# Swapping residues in a nanobody against a multi-ubiquitin domain-containing protein

The target is a bacterial multi-ubiquitin domain-containing protein, possibly just one domain of it.

Target sequence: MEHKNDSSKDHGNGHNKVYVIVVNGREKEWNKKEISFKEVVILAFGSYQENNRTCYTVTYTRGNNHKPQGSMVVGDTIRIKHKMIFNVTATDKS

Starting nanobody, numbered sequentially rather than by an antibody scheme: QVQLVEYGGGSVQAGGYLRLSCVASGSTSSIIFMGWYRQAPGKERELVASILNDVGISYADSVKGRFTISRDNAKNTVYLQMNSLKPEDTAVYYCAALVEGRGFYRYWGQGTQVTVSS

Computed backbone of the complex, before any changes:
């Protein structure tokens, strides 16, 4: 019984799985089944402005079968899928 | 308040390796993001590697497969193992942390020079 412990192989337990998701065109490793609005924004920009001058828009595609595409609002947490794609923009109120 | 200090910079020949560490002190329990950026002369500061909430790991394409980021939460320290170093990796390397409190605050270290000679 050789190579049954290959690191790429899922042993039937999803919480051991490392996901790859795409945020603004760049692949990110993510080792949790869920991601929050704030986490997506921080993956995209490396920061999060919690003031009333910055608005974030988060959309996704290649989501789960129940909602394969959509948007997130502040406070949302969603289940992810391998190679799920997020697009994040920041708009300053001026 | 969070203070960041980088260690492990220096000069090496191409193909060599270095390990950077960044020690965080102060109010460290609210750190949600730690990462390494670098800035070569005349270039913009760029993200090299980061850890978000101990679950999200990101690498720049130019270092993927050669650099590894890790974190020791007991020591409030983030490491960057840099293997197969190339002259183009020459830069000042900065540790950064994002702290969640009443707002989000980003803190920077002073930077450590990495020089890779051919």
């Amino acid at each position: 019984m050789e190579h049954k412990n290959d690191s790429s192989k899922d042993h039937g337990n999803g919480h051991n799985k490392v996901y790859v998701i795409v945020v603004n065109g760049r692949e990110k490793e993510w080792n949790k089944k869920e991601i929050s609005f704030k986490e997506v924004v921080i993956l995209a920009f490396g920061s999060y402005q919690e003031n009333n001058r910055t608005c974030y828009t988060v959309t996704y595609t290649r989501g789960n079968n129940h909602k394969p595409q959509g948007s997130m609002v502040v406070g949302d947490t969603i289940r992810i899928k391998h190679k799920m794609i997020f697009n994040v923009t920041a708009t300053d109120k001026s | 308040q969070v203070q960041l200090v980088e260690y492990g910079g220096g000069s090496v020949q191409a193909g060599g390796y270095l390990r950077l560490s960044c020690v965080a002190s102060g109010s460290t329990s609210s750190i949600i993001f730690m990462g390494w950026y670098r800035q070569a002369p005349g270039k913009e500061r760029e993200l090299v590697a980061s850890i978000l909430n101990d679950v999200g790991i990101s690498y720049a394409d130019s270092v993927k497969g050669r650099f590894t980021i890790s974190r020791d939460n007991a020591k409030n320290t983030v490491y960057l193992q840099m293997n197969s170093l190339k002259p183009e990796d020459t830069a000042v390397y900065y540790c950064a942390a994002l702290v969640e409190g009443r707002g989000f605050y980003r803190y920077w270290g002073q930077g450590t020079q990495v020089t890779v000679s051919s």

All structures and binding effects described here are computed predictions, not measurements.

## L52D

The binder's Leu52, in CDR2, rests against the target's Trp30, Glu39, Ile42 and Leu43. What happens when it becomes aspartate?

Prediction: The mutant binds more weakly than the starting design, with no reliable pose. A negative charge probably sits badly among greasy side chains and beside the target's acidic Glu39.

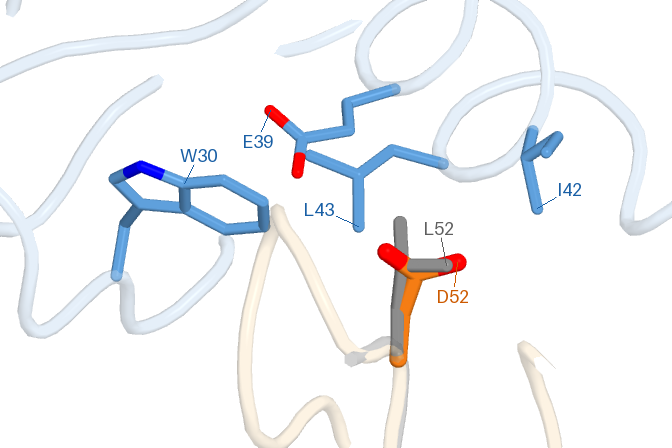
L52D laid onto the earlier pose near Trp30, Glu39, Ile42 and Leu43, with the old side chain gray, the new one orange and target residues blue. The close-ups each come from a single predicted structure, whose polar contacts are dashed; the text counts only contacts that most of the models share.

## N53S/L98F

Asn53 in CDR2 hydrogen-bonds to the target's Glu39, and Leu98 in CDR3 touches the target's Ile42. How do a shorter serine and a bulkier phenylalanine fare?

Prediction: The pair is expected to hurt, and the pose becomes uncertain. Serine may fall short of its partner, or the ring may crowd the interface.

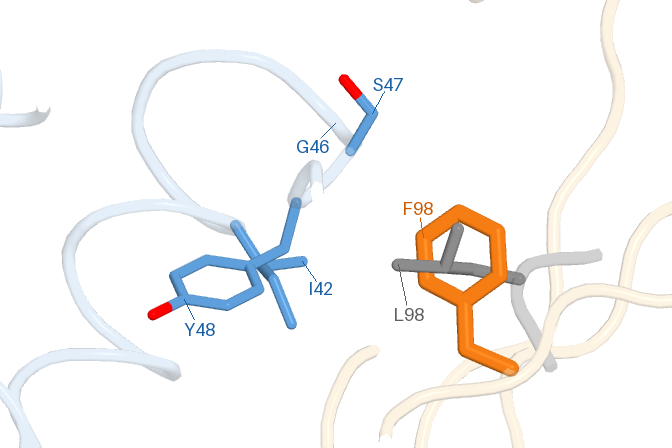
L98F with the target's Ile42, Gly46, Ser47 and Tyr48.

## L52I/V55G

Leu52 sits on its largely hydrophobic patch, while Val55, also in CDR2, lies against the target's Trp30, Asn31 and Lys32 and pairs backbones with Asn31. What do isoleucine and glycine do here?

Prediction: This mutant binds more weakly and has no dependable pose. Glycine removes a side chain and may loosen the loop, though isoleucine's different branching could also matter.

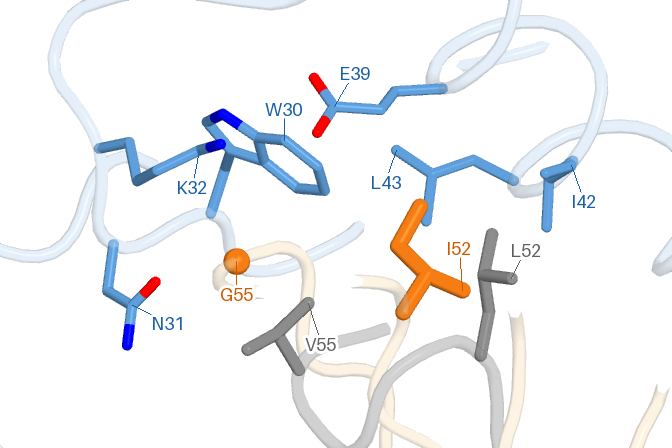
L52I/V55G with the target's Trp30, Asn31, Lys32, Glu39, Ile42 and Leu43.

## Y105K

Tyr105 in CDR3 makes no lasting contact with the target. Does a lysine there matter?

Prediction: The mutant binds more tightly and becomes the incumbent, the design that carries forward. Lys105 has no steady partner either, and the binder loses Asn53's hydrogen bond to the target's Glu39 and Lys64's salt bridge to the target's Glu27. The contacts do not explain the gain.

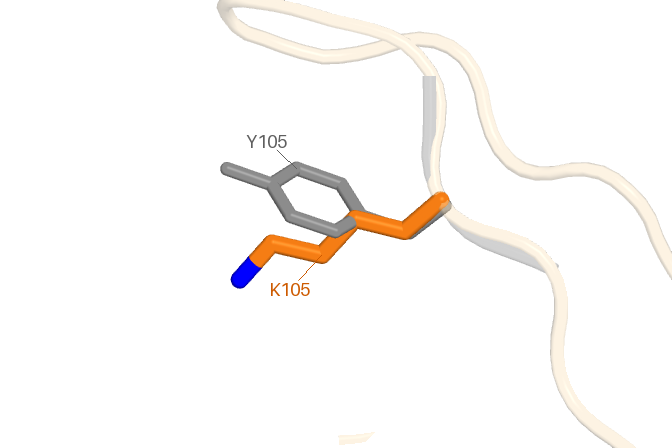
Y105K, with no target residue close enough to draw.

## V55A

Val55 covers the target's Trp30, Asn31 and Lys32. What if it is trimmed to alanine?

Prediction: Trimming is expected to hurt. Ala55 keeps the backbone bond and still touches Trp30 and Lys32, but no longer nestles against Asn31. Less hydrophobic surface is a plausible cause. The binder's Asn53 and Lys64 regain their polar contacts, which does not make up the difference.

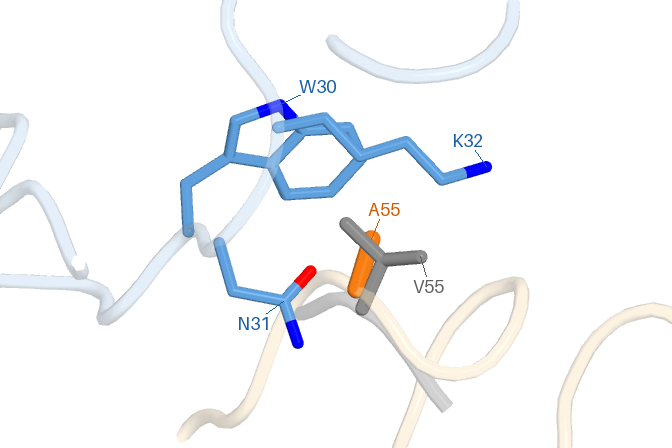
V55A with the target's Trp30, Asn31 and Lys32.

## V99T

Val99 in CDR3 has no consistent partner on the target. How does the similarly shaped but polar threonine compare?

Prediction: Binding is about the same, and the incumbent stays. Thr99 also stays clear of the target, so its hydroxyl probably has little to gain or disturb.

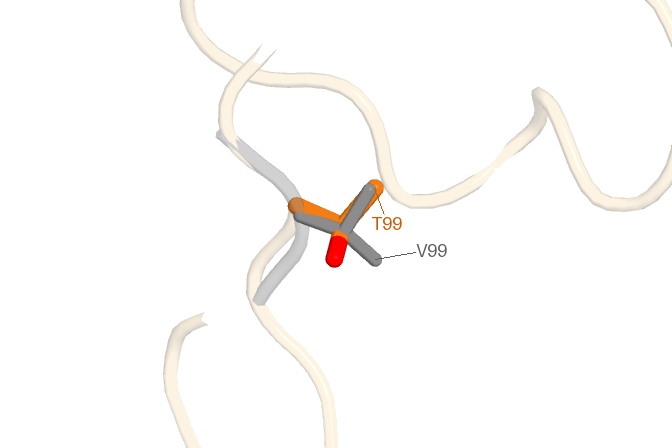
V99T, with no target residue within drawing range.

## S58E/R102H

Ser58 in CDR2 sits against the target's Lys28 and hydrogen-bonds to it, while Arg102 in CDR3 only grazes the target's Glu50. What comes of glutamate and histidine?

Prediction: The mutant binds much more weakly, and no trustworthy pose emerges. Glutamate might seem a natural partner for lysine, but it may be too large for this spot. Losing a positive charge near Glu50 could contribute too.

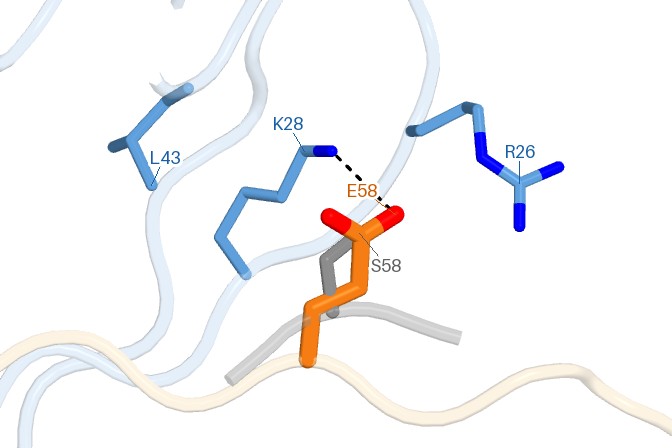
S58E with the target's Arg26, Lys28 and Leu43.

## L52I/G103Q

Leu52 touches the target's Trp30, Glu39, Ile42 and Leu43, and Gly103 in CDR3 brushes the target's Glu50. How does the binder respond to isoleucine and glutamine?

Prediction: These swaps are expected to hurt. Ile52 keeps the hydrophobic contacts but loses Glu39, and Gln103 still only brushes Glu50. The binder's Ile32 now reaches the target's Ile42, while the binder's Glu100 comes close to Glu50. That charge repulsion or a poorer fit at position 52 could be responsible.

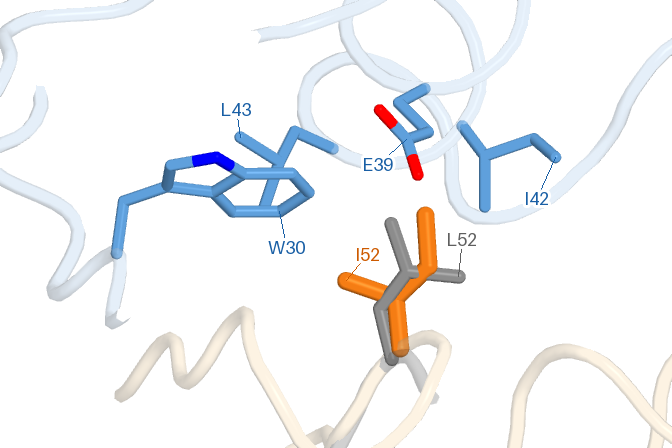
L52I with the target's Trp30, Glu39, Ile42 and Leu43.

## E100L/R106S

In CDR3, Glu100 forms a salt bridge with the target's Lys38, and Arg106 hydrogen-bonds to the target's Ser47 and Gly46 backbone. What if they become leucine and serine?

Prediction: Binding is far weaker, with no settled pose. Leucine cannot form the salt bridge, and serine may be too short to reach Gly46, but the two effects cannot be separated.

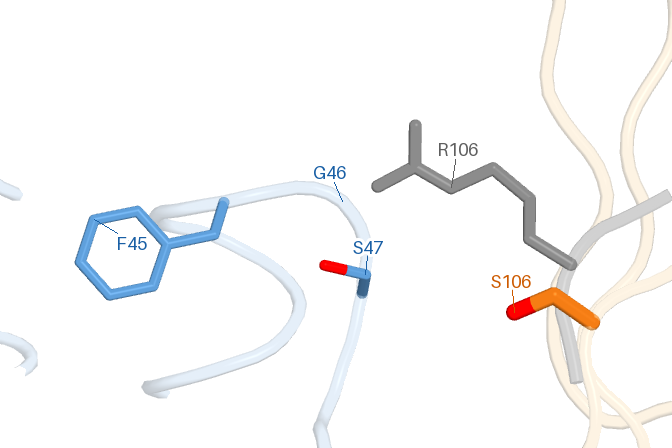
R106S with the target's Phe45, Gly46 and Ser47.

## L98F/G103Y

In the incumbent, Leu98 lies against the target's Ile42 and Ser47, and Gly103 skims the target's Glu50. What is the effect of an aromatic ring at each position?

Prediction: The rings are expected to hurt badly, and the binder has no convincing placement. Both mutants containing L98F have lost ground, which hints at limited room there, though replacing glycine could also strain CDR3.

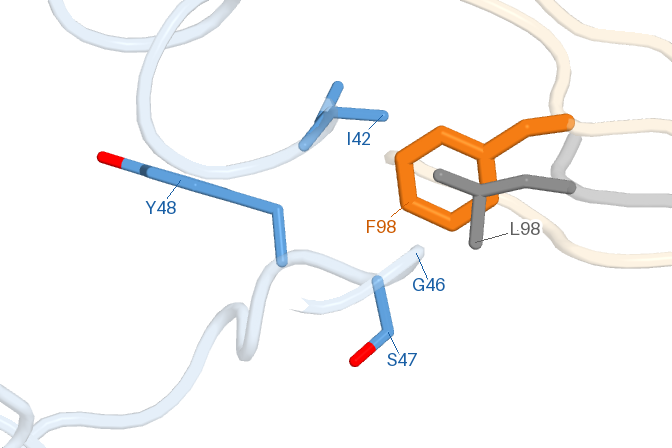
L98F beside the target's Ile42, Gly46, Ser47 and Tyr48.

## G56R/R106Y

Gly56 in CDR2 makes glancing contact with the target's Glu29 and Trp30, and Arg106 bonds to the target's Gly46 and Ser47. How do arginine at 56 and tyrosine at 106 perform?

Prediction: The mutant binds much more weakly and lacks a reliable pose. Position 56 lies between binder residues that pair backbones with the target, so a long side chain may disrupt that pairing. A rigid tyrosine may also miss the bond to Gly46.

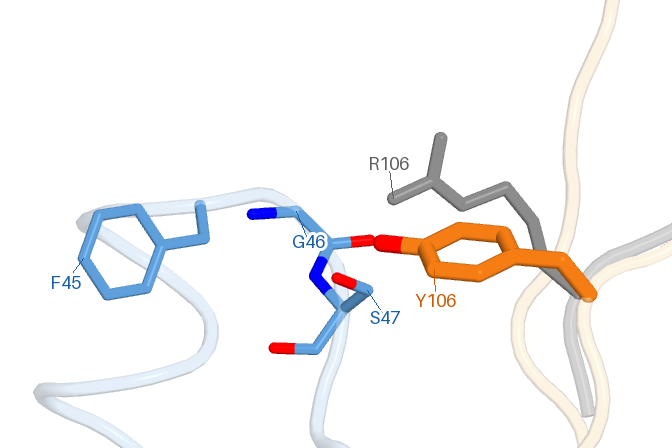
R106Y laid onto the earlier pose, with the target's Phe45, Gly46 and Ser47.

## S58N

Ser58 hydrogen-bonds to the target's Lys28 at close quarters. What does asparagine, another neutral polar residue, do in its place?

Prediction: This single swap is expected to hurt a great deal, leaving the pose unresolved. Together with the glutamate mutant, it suggests that the site needs serine's small size or precise geometry, and that hydrogen-bonding ability alone is not enough.

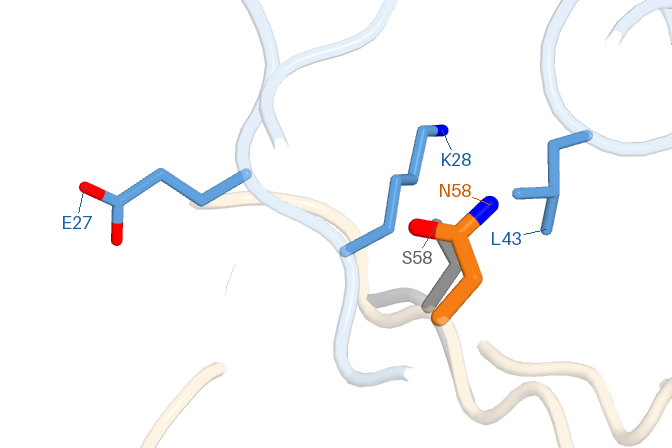
S58N with the target's Glu27, Lys28 and Leu43.

## F33M/V55Q

Phe33 in CDR1 leans on the target's Ile42 and Gly46, and Val55 on the target's Trp30, Asn31 and Lys32. Where do the more flexible methionine and glutamine lead?

Prediction: The mutant binds more weakly. Met33 retains its predecessor's contacts, and Gln55 keeps the backbone bond but stops resting on Asn31. In CDR3, Leu98 loses the target's Ile42, Arg106 loses the target's Ser47, and Glu100 approaches the like-charged target residue Glu50. A small shift across the interface may be the cause.

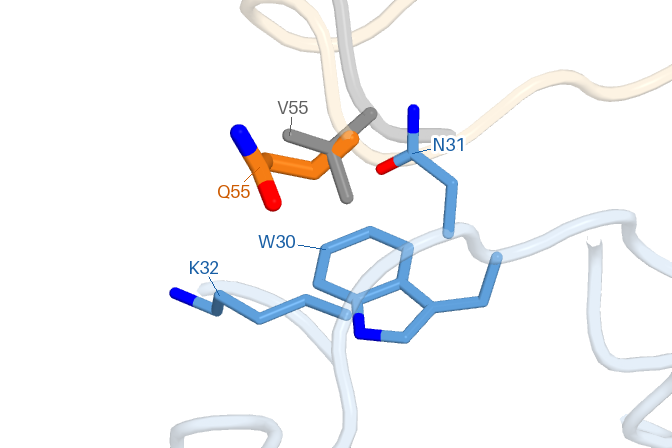
V55Q with the target's Trp30, Asn31 and Lys32.

## F104R

Phe104 in CDR3 sits among the target's Lys38, Ile42, Tyr48 and Glu50. What happens with arginine?

Prediction: The swap is expected to hurt. Arg104 makes no lasting contact, even with Glu50, although the binder's Asn53 recovers its bond to the target's Glu39. This site probably prefers an aromatic ring, and Lys38 may repel a positive charge.

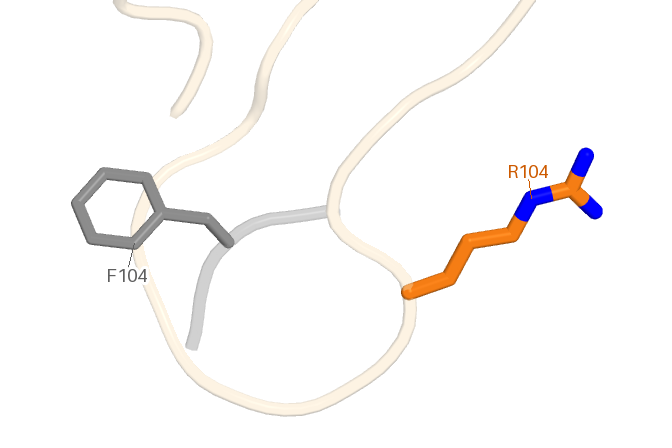
F104R, with the old binder laid onto the new pose and no target residue close enough to draw.

## F33L/L98I

Phe33 and Leu98 both touch the target's Ile42, and they also reach its Gly46 and Ser47, respectively. How do leucine at 33 and isoleucine at 98 compare?

Prediction: Binding is far weaker, and the pose is in doubt. Both swaps stay hydrophobic, so shape is the likelier issue. Isoleucine branches nearer the backbone than leucine and may fit poorly, though neither swap is tested alone.

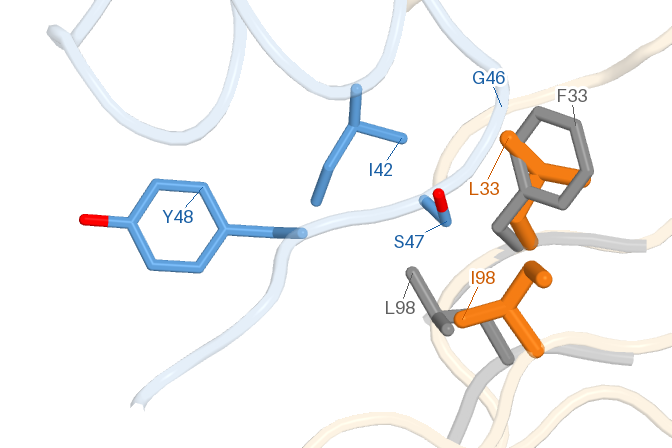
L98I/F33L with the target's Ile42, Gly46, Ser47 and Tyr48.

## V55W

Val55 lies along the target's Trp30, Asn31 and Lys32. What difference does the much larger tryptophan make?

Prediction: Binding is essentially unchanged, so valine stays. Trp55 preserves those contacts and the backbone bond, and adds a hydrogen bond to the target's Glu39. The position seems to tolerate hydrophobic bulk without rewarding it.

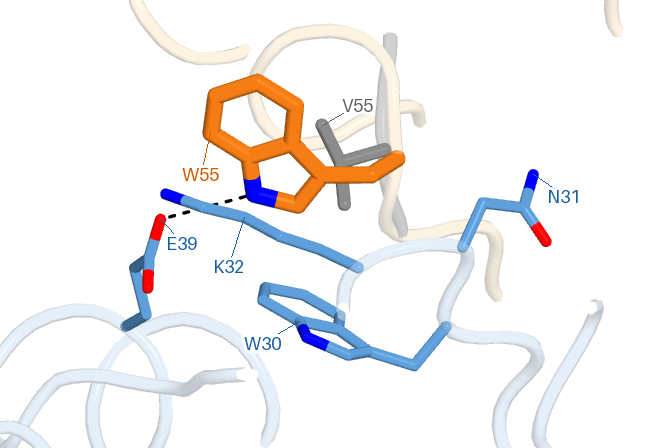
V55W with the target's Trp30, Asn31, Lys32 and Glu39.

## F33L/R106N

Phe33 contacts the target's Ile42 and Gly46, and Arg106 bonds to the target's Ser47 and Gly46 backbone. What do leucine and asparagine bring?

Prediction: The mutant binds more tightly and is the new incumbent. Leu33 touches only Gly46, and Asn106 keeps the bond to that residue's backbone while giving up Ser47. Fewer contacts do not explain a gain, though a compact amide may make the bond at less cost in flexibility than arginine. Since F33L is tolerated here, L98I is the stronger suspect in the earlier pairing.

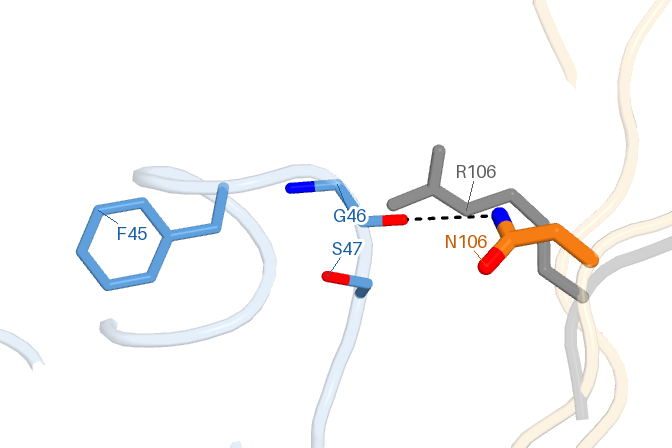
R106N with the target's Phe45, Gly46 and Ser47.

## L52Y/F104Y

Leu52 rests on the target's Trp30, Glu39, Ile42 and Leu43, and Phe104 now sits against the target's Lys38, Tyr48 and Glu50. What if both become tyrosine?

Prediction: The pair is expected to help and carries forward. Tyr52 gives up Leu43 but keeps its other neighbors and hydrogen-bonds to Glu39. Tyr104 keeps the ring's contacts and hydrogen-bonds to Lys38, which loses its salt bridge with the binder's Glu100. Tyrosine plausibly suits both sites by covering nonpolar surface while offering a hydroxyl to a charged neighbor, but neither swap can take the credit alone.

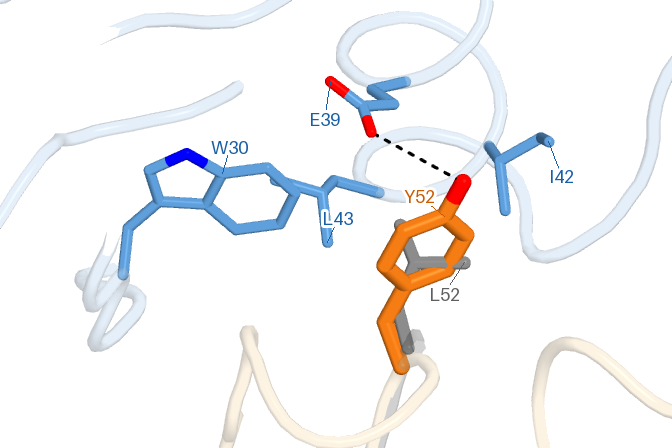
L52Y with the target's Trp30, Glu39, Ile42 and Leu43.

## The final design

The best design carries F33L/L52Y/F104Y/Y105K/R106N. It is predicted to bind much more tightly than the starting nanobody, and its modelled interface is confident.

Final sequence: QVQLVEYGGGSVQAGGYLRLSCVASGSTSSIILMGWYRQAPGKERELVASIYNDVGISYADSVKGRFTISRDNAKNTVYLQMNSLKPEDTAVYYCAALVEGRGYKNYWGQGTQVTVSS

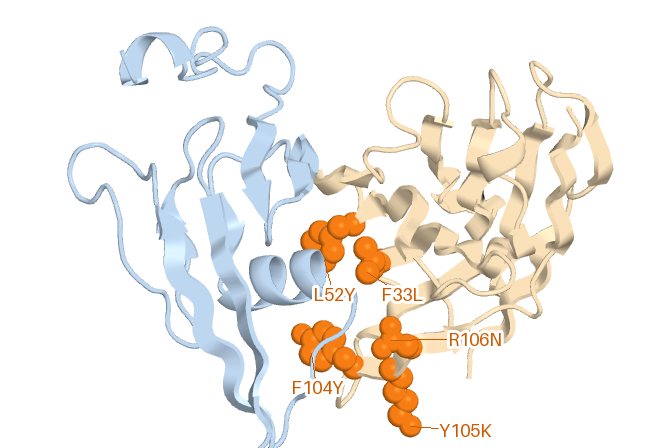
The final complex, with the target pale blue, the binder pale orange and the side chains that differ from the start as orange spheres.

## What this target wants from a binder

The predictions favor a CDR2 that runs along the target's exposed strand, with the binder's Ile57 and Val55 pairing backbones with the target's Glu29 and Asn31. Position 55 does best with a hydrophobic side chain at least as large as valine, and position 58 with a small serine against the target's Lys28. Nearby, the framework's Asp61 and Lys64 form salt bridges with the target's Arg26 and Glu27.

Around the target's helix, the predictions favor tyrosines at binder positions 52 and 104, as a pair, bonding to the target's Glu39 and Lys38. Leucine is favored at 98, against the target's Ile42 and Ser47. The binder's Leu33 and Asn106, also adopted together, meet the target's Gly46, one by nonpolar contact and the other by a hydrogen bond to its backbone. Lysine is preferred to tyrosine at 105, for reasons the contacts do not reveal.

The predictions argue against aspartate at 52, alanine at 55, larger residues at 58 and arginine at 104. Isoleucine at 52 and replacements for Leu98 also look risky, although they appear only alongside other swaps.